The starting design is a nanobody that lies across several strands and an adjoining loop of its target, a CENP-V/GFA domain-containing protein from Pleosporales.

Target sequence: MSSSSTTTTTTPSAAPAPAPTTSETYTGSCHCSRFKYSVTQSPPLTDPSCEVVECNCSICARNGYLLIYVKDSDVVFEAGSEDEFKKYTFAPKHAIAHYFCPTCGTSCFAKSTDPGFYGDVKAVNVRTLAGFDLKAVRVKAVDGRSV

Starting nanobody, numbered sequentially rather than by an antibody scheme: EVQLLESGGGLVQAGDSLRLSCAASGRVSDLRDMGWFRQAPGKEREFVAAILLTLDLKYYADSVKGRFTISRDNAKNTVYLQMNSLKPEDTAIYYCAASELMLLSRVDLLKGFHYWGQGTQVTVSS

Its CDR2 loop rests on the target's Val70, Lys71 and Val121 and on the loop bearing Phe117, Tyr118 and Asp120. CDR3 reaches target Tyr69, Ile96 and Val142, while CDR1 makes polar contacts with target Glu51 and Tyr118. All structures and binding outcomes here are computer predictions, not measurements. Each round mutates the incumbent, the best design so far. Mutated residues always belong to the binder, and the residues they touch to the target.

## Round 1: positions 30, 52 and 105

Aspartate 30, which has no steady contact, goes to threonine; leucine 52, packed on Tyr118, to arginine; and serine 105, grazing Ala95, Ile96 and Phe117, to asparagine. The variant ranks far worse. Thr30 brushes Lys140, Asn105 rests on Ala95, and Arg52 still meets Tyr118. The contacts do not explain the drop, though burying a charge at 52 may be costly.

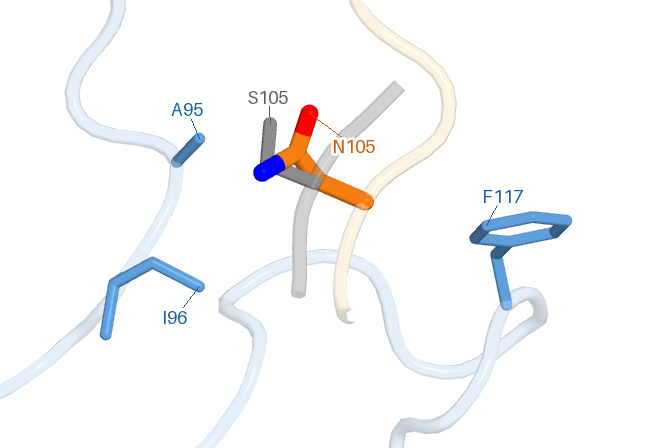
Serine 105 to asparagine near target Ala95, Ile96 and Phe117, with the old side chain gray, the new one orange and target residues blue. Here and below, any dashes link polar atoms that lie close in one sampled model; some don't hold up in repeat predictions, and the text doesn't count them.

## Round 2: positions 55, 100 and 108

Leucine 55, which lies against Val70, Lys71 and Val121, becomes glycine. Glutamate 100, just reaching Lys140, becomes aspartate, and aspartate 108, without a steady partner, becomes asparagine. Binding is predicted to be much weaker, and no reliable pose emerges. Removing leucine's hydrophobic side chain is the likeliest cause, since the other two positions touch so little.

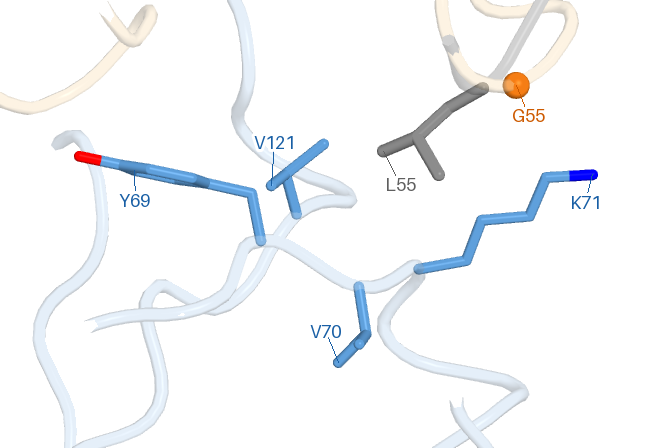
Leucine 55 to glycine, overlaid on the earlier pose, with target Tyr69, Val70, Lys71 and Val121.

## Round 3: positions 106 and 107

Arginine 106, which forms a salt bridge with Asp114 and lies on Phe117, changes to proline. Valine 107, against Lys93 and Ala95, changes to leucine. The pair comes out behind in the prediction. The binder shifts, bringing Pro106 onto Cys57, Ile59 and Phe90 and leaving Leu107 only glancing contacts. The new packing apparently fails to repay what is lost.

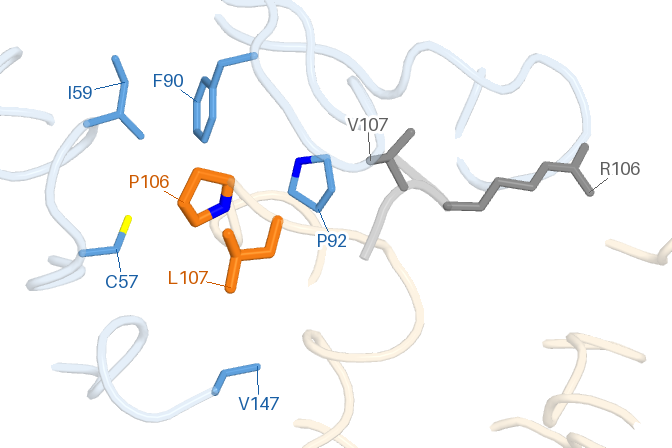
Arginine 106 to proline and valine 107 to leucine, the old binder overlaid on the new pose, with target Cys57, Ile59, Phe90, Pro92 and Val147.

## Round 4: positions 32 and 52

Arginine 32, paired with Glu51 but close to the like charge of Lys140, goes to lysine. Leucine 52, on Tyr118, goes to aspartate. These mutations are expected to reduce affinity. Lys32 keeps both electrostatic relationships, and Asp52 stays against Tyr118. Suspicion falls on the aspartate, which must shed water to sit against an aromatic ring.

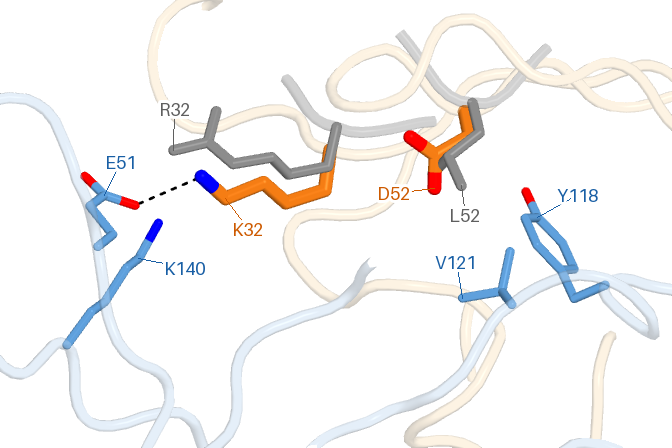
Arginine 32 to lysine and leucine 52 to aspartate, with target Glu51, Tyr118, Val121 and Lys140.

## Round 5: positions 59, 101 and 103

Tyrosine 59, which packs along Phe117, Tyr118 and Asp120 and hydrogen-bonds to the last, becomes phenylalanine. Leucine 101, on Val142, becomes tryptophan, and leucine 103, skimming Phe117, Tyr118 and Val147, becomes phenylalanine. The calculation disfavors the set. Both enlarged residues pack on Val147, and Trp101 adds Asp143, but Phe59 loses Asp120. The missing hydroxyl may outweigh the extra surface.

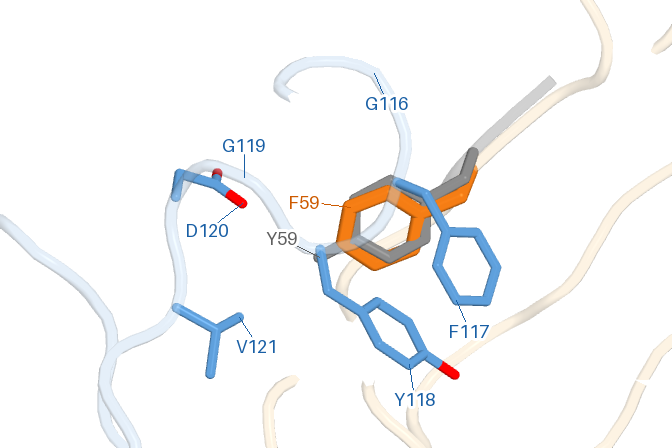
Tyrosine 59 to phenylalanine beside target Gly116 through Val121.

## Round 6: positions 32, 55 and 103

Arginine 32, the partner of Glu51, goes to lysine; leucine 55, on Val70, Lys71 and Val121, to tyrosine; and the lightly engaged leucine 103 to phenylalanine. The design ranks far worse and has no dependable placement. Lys32 and Phe103 have each appeared in variants that kept a pose, which suggests that tyrosine is too bulky at 55.

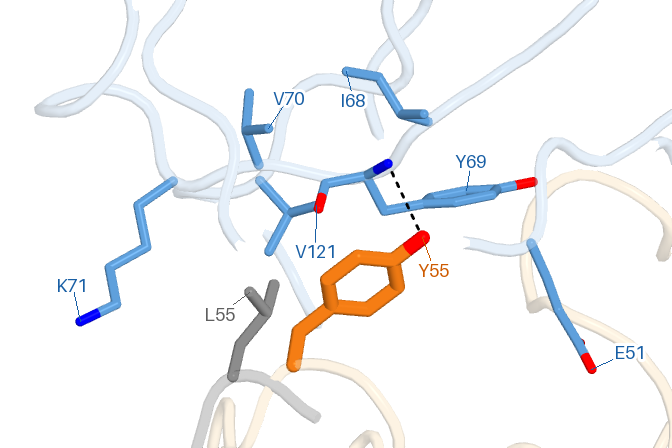
Leucine 55 to tyrosine among target Glu51, Ile68, Tyr69, Val70, Lys71 and Val121.

## Round 7: positions 52 and 100

Leucine 52, against Tyr118, again becomes arginine, while glutamate 100, at the fringe of Lys140, becomes leucine. A large reduction in affinity is expected. Arg52 packs on Tyr118 and adds a backbone hydrogen bond with it, and Leu100 finds no lasting partner. Meanwhile binder Leu55 leaves target Val70 and Val121, so the long arginine may be unsettling its neighbor.

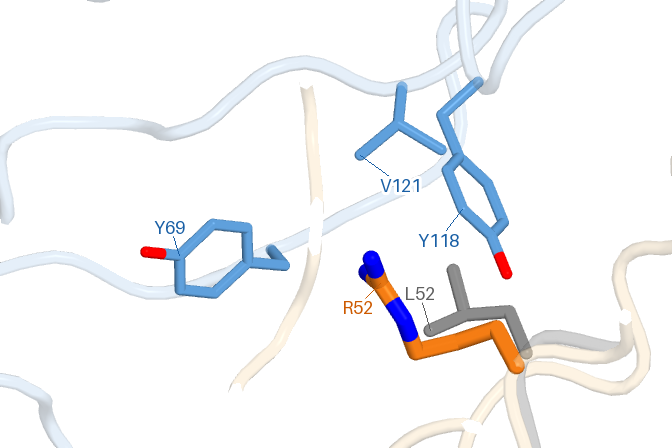
Leucine 52 to arginine with target Tyr69, Tyr118 and Val121.

## Round 8: positions 55 and 103

Leucine 55, seated on Val70, Lys71 and Val121, changes to isoleucine, and leucine 103, grazing Phe117, Tyr118 and Val147, to valine. The variant falls far behind in the prediction. Val103 remains marginal, while Ile55 retains only Val121. Isoleucine matches leucine in size but branches nearer the backbone, so shape probably matters here as well as hydrophobicity.

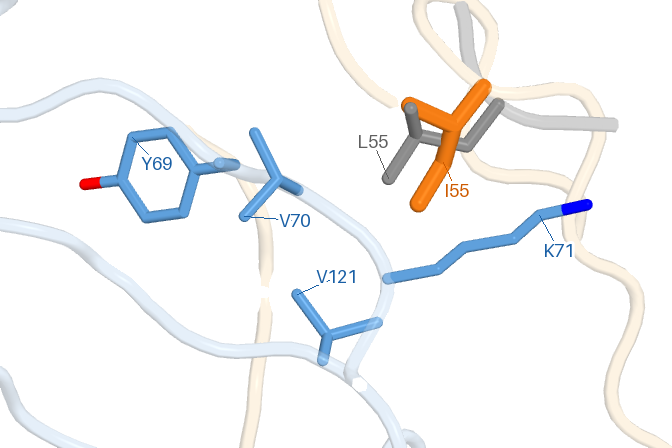
Leucine 55 to isoleucine with target Tyr69, Val70, Lys71 and Val121.

## Round 9: positions 104, 106 and 107

Leucine 104, which contacts Tyr69, Ile96 and Tyr118 and makes a backbone hydrogen bond with Ser112, goes to proline. Arginine 106, on Asp114 and Phe117, goes to phenylalanine, and valine 107, on Lys93 and Ala95, to glutamine. The result ranks about level, and the incumbent stays. Pro104 keeps Tyr69 and Ile96 and reaches target Ala110, Lys111 and Ala123. Phe106 meets Val147, and Gln107 rests on Phe90 and hydrogen-bonds to the Ala95 backbone. These gains seem to offset the lost Ser112 bond and Asp114 salt bridge.

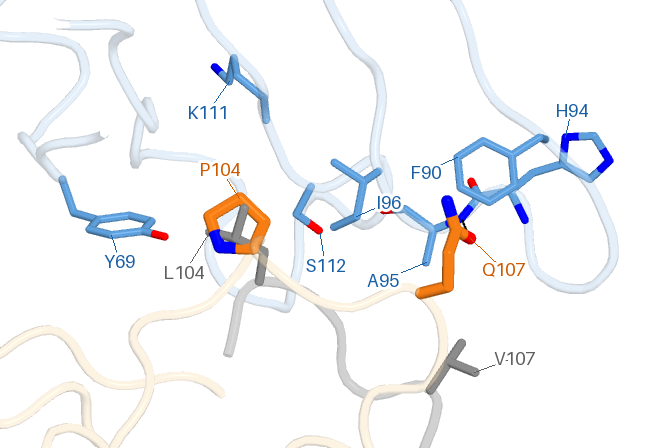
Leucine 104 to proline and valine 107 to glutamine, with target Tyr69, Phe90, His94, Ala95, Ile96, Lys111 and Ser112.

## Round 10: positions 59, 102 and 109

Tyrosine 59, along Phe117, Tyr118 and Asp120, becomes asparagine. Methionine 102, on Tyr69, and leucine 109, on Phe117, both become phenylalanine. This variant is predicted to bind far more weakly, with no trustworthy pose. Asparagine cannot replace tyrosine's broad ring, though either phenylalanine could also crowd the interface.

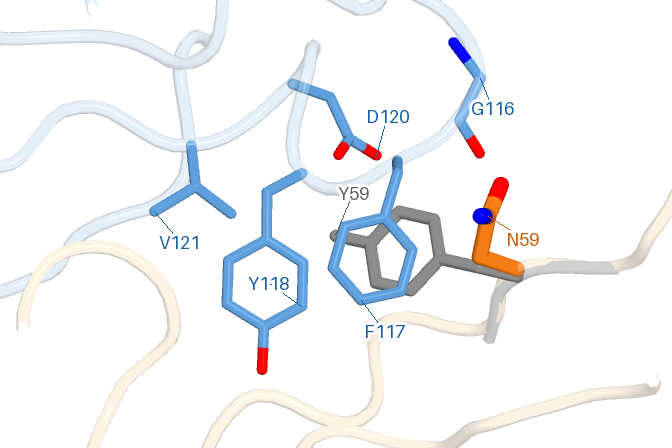
Tyrosine 59 to asparagine, overlaid on the earlier pose, with target Gly116, Phe117, Tyr118, Asp120 and Val121.

## Round 11: positions 32, 59 and 105

Arginine 32, bridged to Glu51, goes to tryptophan; tyrosine 59, bonded to Asp120, to arginine; and serine 105, lightly touching Ala95, Ile96 and Phe117, to proline. The calculation strongly disfavors them and settles on no pose. Losing both a salt bridge and aromatic packing could explain this, but the causes cannot be separated.

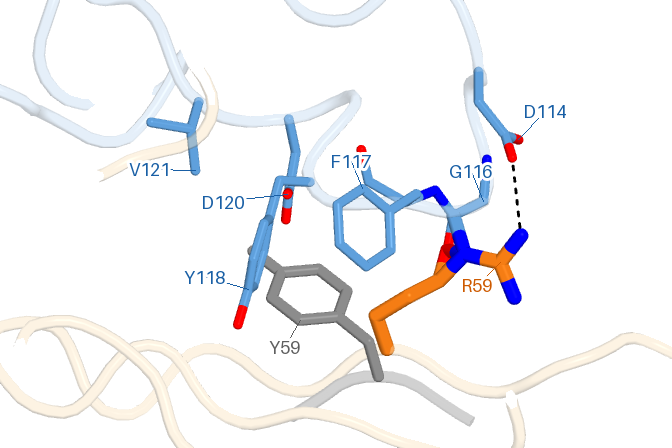
Tyrosine 59 to arginine with target Asp114, Gly116, Phe117, Tyr118, Asp120 and Val121.

## Round 12: positions 52, 104 and 106

Leucine 52, on Tyr118, becomes histidine; leucine 104, among Tyr69, Ile96 and Tyr118, becomes isoleucine; and arginine 106, paired with Asp114, becomes threonine. The design ranks far worse, and its placement is uncertain. Positions 104 and 106 tolerated change in round 9, so the polar histidine is a suspect, although these particular CDR3 replacements may also fit poorly.

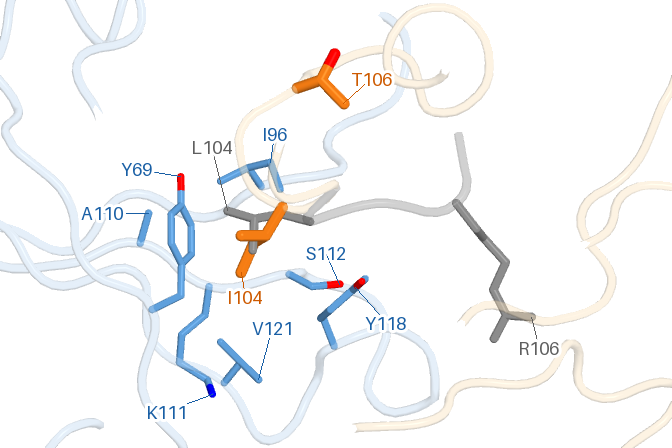
Leucine 104 to isoleucine and arginine 106 to threonine, with target Tyr69, Ile96, Ala110, Lys111, Ser112, Tyr118 and Val121.

## Round 13: positions 103, 104 and 105

Leucine 103 goes to proline, leucine 104 to phenylalanine and serine 105 to isoleucine. Of the old residues, only Leu104 is well engaged, with Tyr69, Ile96, Ser112 and Tyr118. The variant is predicted to bind more tightly and becomes the incumbent, with all three mutations carried forward.

In a shifted pose, Pro103 packs on Tyr118 and Ile105 on Cys55 and Val142. Phe104 keeps Tyr69, Ile96 and Tyr118 and extends to target Lys111, Val121 and Ala123. Binder Arg72 also hydrogen-bonds to the backbone of target Pro16. The ring probably fills a hydrophobic hollow more completely, and proline may stiffen the loop, but the credit belongs to the group.

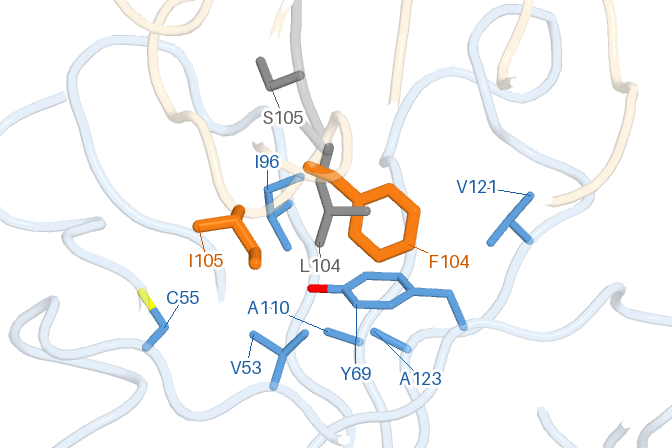
Leucine 104 to phenylalanine and serine 105 to isoleucine, with target Val53, Cys55, Tyr69, Ile96, Ala110, Val121 and Ala123.

## Round 14: positions 28, 54 and 104

Valine 28, on Ser13 through Ala15, becomes leucine; threonine 54, skimming Pro16 through Ala19, becomes proline; and phenylalanine 104, in its hollow, becomes arginine. The design comes out far behind in the prediction, without a credible pose. A charge in that largely nonpolar site is a likely cause, though proline could also distort CDR2.

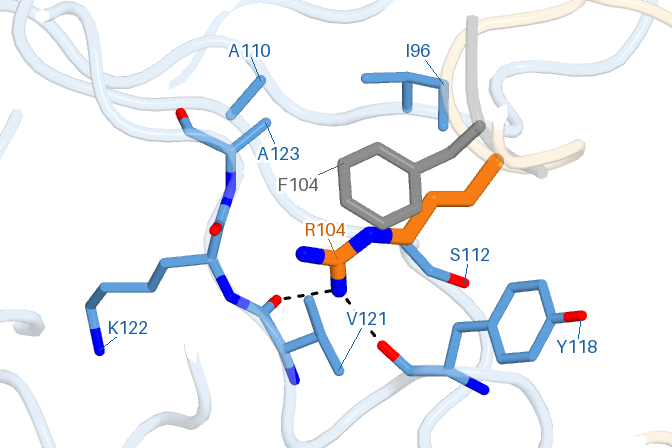
Phenylalanine 104 to arginine with target Ile96, Ala110, Ser112, Tyr118, Val121, Lys122 and Ala123.

## Round 15: positions 31 and 108

Leucine 31, brushing Pro16, changes to methionine, and aspartate 108, brushing Lys93, to tryptophan. The pair is expected to reduce affinity. The pose moves, Met31 has no steady partner, and binder Arg72 loses its bond to target Pro16. Trp108 packs on Lys93, but may suit that positive residue less well than an acid does.

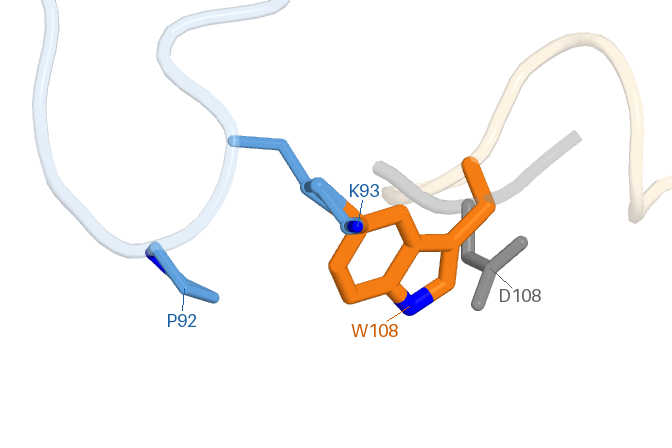
Aspartate 108 to tryptophan beside target Pro92 and Lys93.

## Round 16: positions 102, 111 and 113

Methionine 102, on Tyr69, goes to isoleucine; lysine 111, just touching Val147, to glutamate; and phenylalanine 113, without steady contact, to tyrosine. Predicted binding is much weaker. The mutated positions keep the same partners, but the pose shifts, and binder Tyr59 and Arg72 lose packing on target Asp120 and the bond to Pro16, respectively. Branched isoleucine may fit less readily than flexible methionine, though the contacts leave the cause unclear.

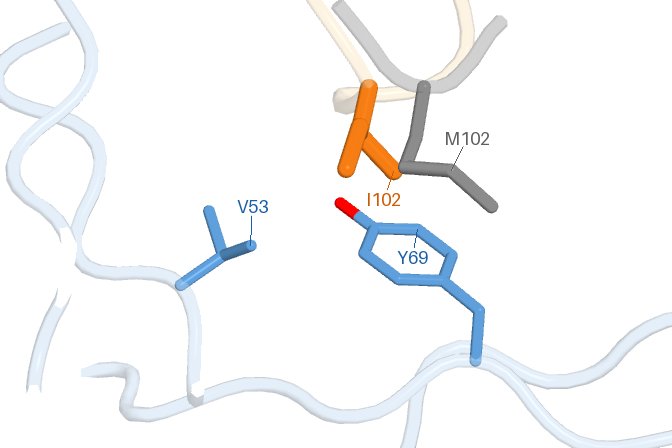
Methionine 102 to isoleucine with target Val53 and Tyr69.

## Round 17: positions 54 and 57

Threonine 54, grazing Pro16 through Ala19, becomes lysine, and leucine 57, on Lys71, becomes threonine. The calculation favors the pair, and both mutations pass into a new incumbent.

Lys54 hydrogen-bonds to Gln41 and the Tyr69 backbone, while Thr57 packs on Asp120 as well as Lys71. Binder Leu52, Leu55 and Phe104 gain target Val121, Lys71 and Ala110, respectively, although binder Arg72 releases Pro16. Lysine's reach and threonine's small polar side chain plausibly let CDR2 sit closer, but neither is tested alone.

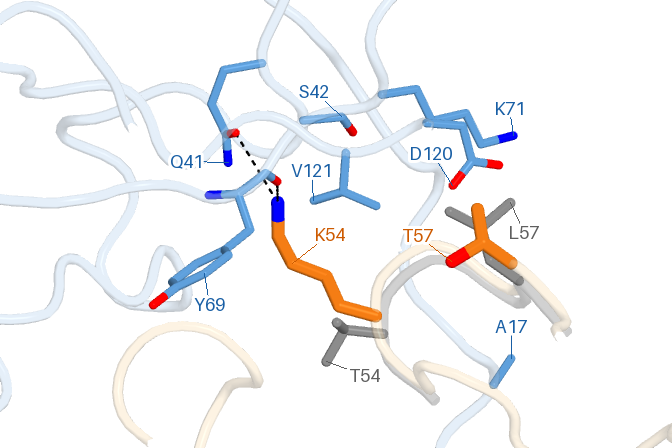
Threonine 54 to lysine and leucine 57 to threonine, with target Ala17, Gln41, Ser42, Tyr69, Lys71, Asp120 and Val121.

## Round 18: positions 100 and 107

Glutamate 100, now without a steady partner, goes to aspartate, and valine 107, skimming Lys93, Ala95 and Ile96, to leucine. Predicted binding is essentially unchanged, so the incumbent stays. Asp100 is equally unengaged, and Leu107 reaches Phe90, while binder Asp33 loses its packing on target Tyr118. These small changes may simply cancel.

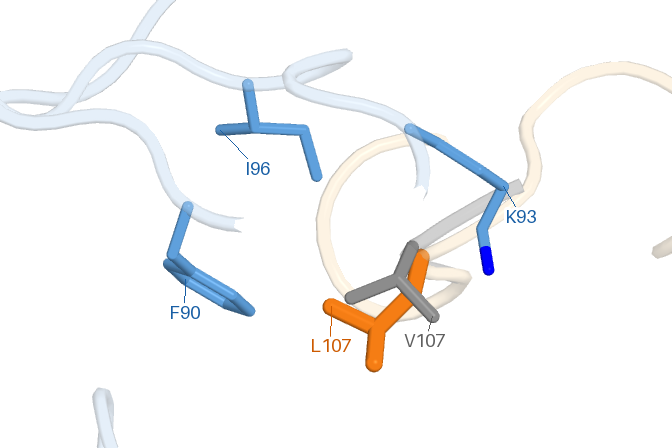
Valine 107 to leucine with target Phe90, Lys93 and Ile96.

## What the target wants from a binder

The best design is that of round 17, carrying Lys54, Thr57, Pro103, Phe104 and Ile105. It ranks far better than the start, and its interface is predicted with confidence.

Final sequence: EVQLLESGGGLVQAGDSLRLSCAASGRVSDLRDMGWFRQAPGKEREFVAAILLKLDTKYYADSVKGRFTISRDNAKNTVYLQMNSLKPEDTAIYYCAASELMPFIRVDLLKGFHYWGQGTQVTVSS

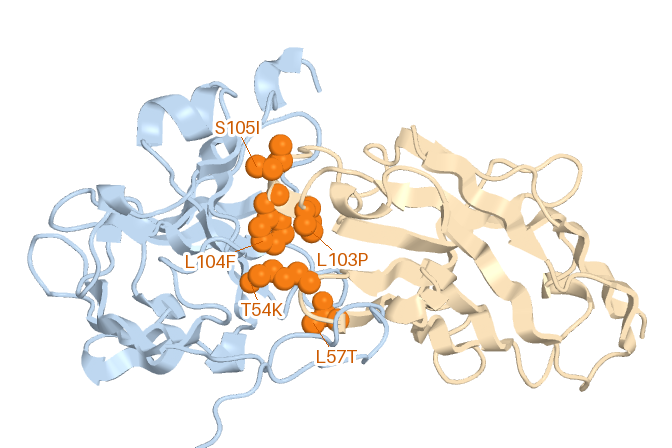
The final complex, with the target pale blue, the binder pale orange and side chains that differ from the start as orange spheres.

The predictions favor a hydrophobic center supplied by CDR3. Binder Phe104 fills the hollow lined by target Tyr69, Ile96, Ala110, Tyr118, Val121 and Ala123. Beside it, the binder's Pro103 covers target Tyr118, its Ile105 covers Val53, Cys55 and Val142, and its flexible Met102 lies on Tyr69.

In CDR2 they favor leucine at 52 and 55, against target Val121 and its neighbors, and tyrosine at 59, whose ring lies on target Phe117 and Tyr118 while its hydroxyl reaches Asp120. Binder Phe47, Leu109 and Leu110 give target Phe117 further nonpolar cover. Polar side chains suit the rim, where the binder's Lys54 meets target Gln41, its Thr57 sits by Lys71 and Asp120, and its Arg32 and Asp108 form salt bridges with Glu51 and Lys93.

The calculation disfavors variants with a charged or polar residue at binder position 52, a different size or branching at 55, no tyrosine at 59, a ring or branch at 102, or arginine at 104. Because these mutations all come in combination, each warning is an inference. Positions 100 and 107 appear more forgiving, at least of conservative changes.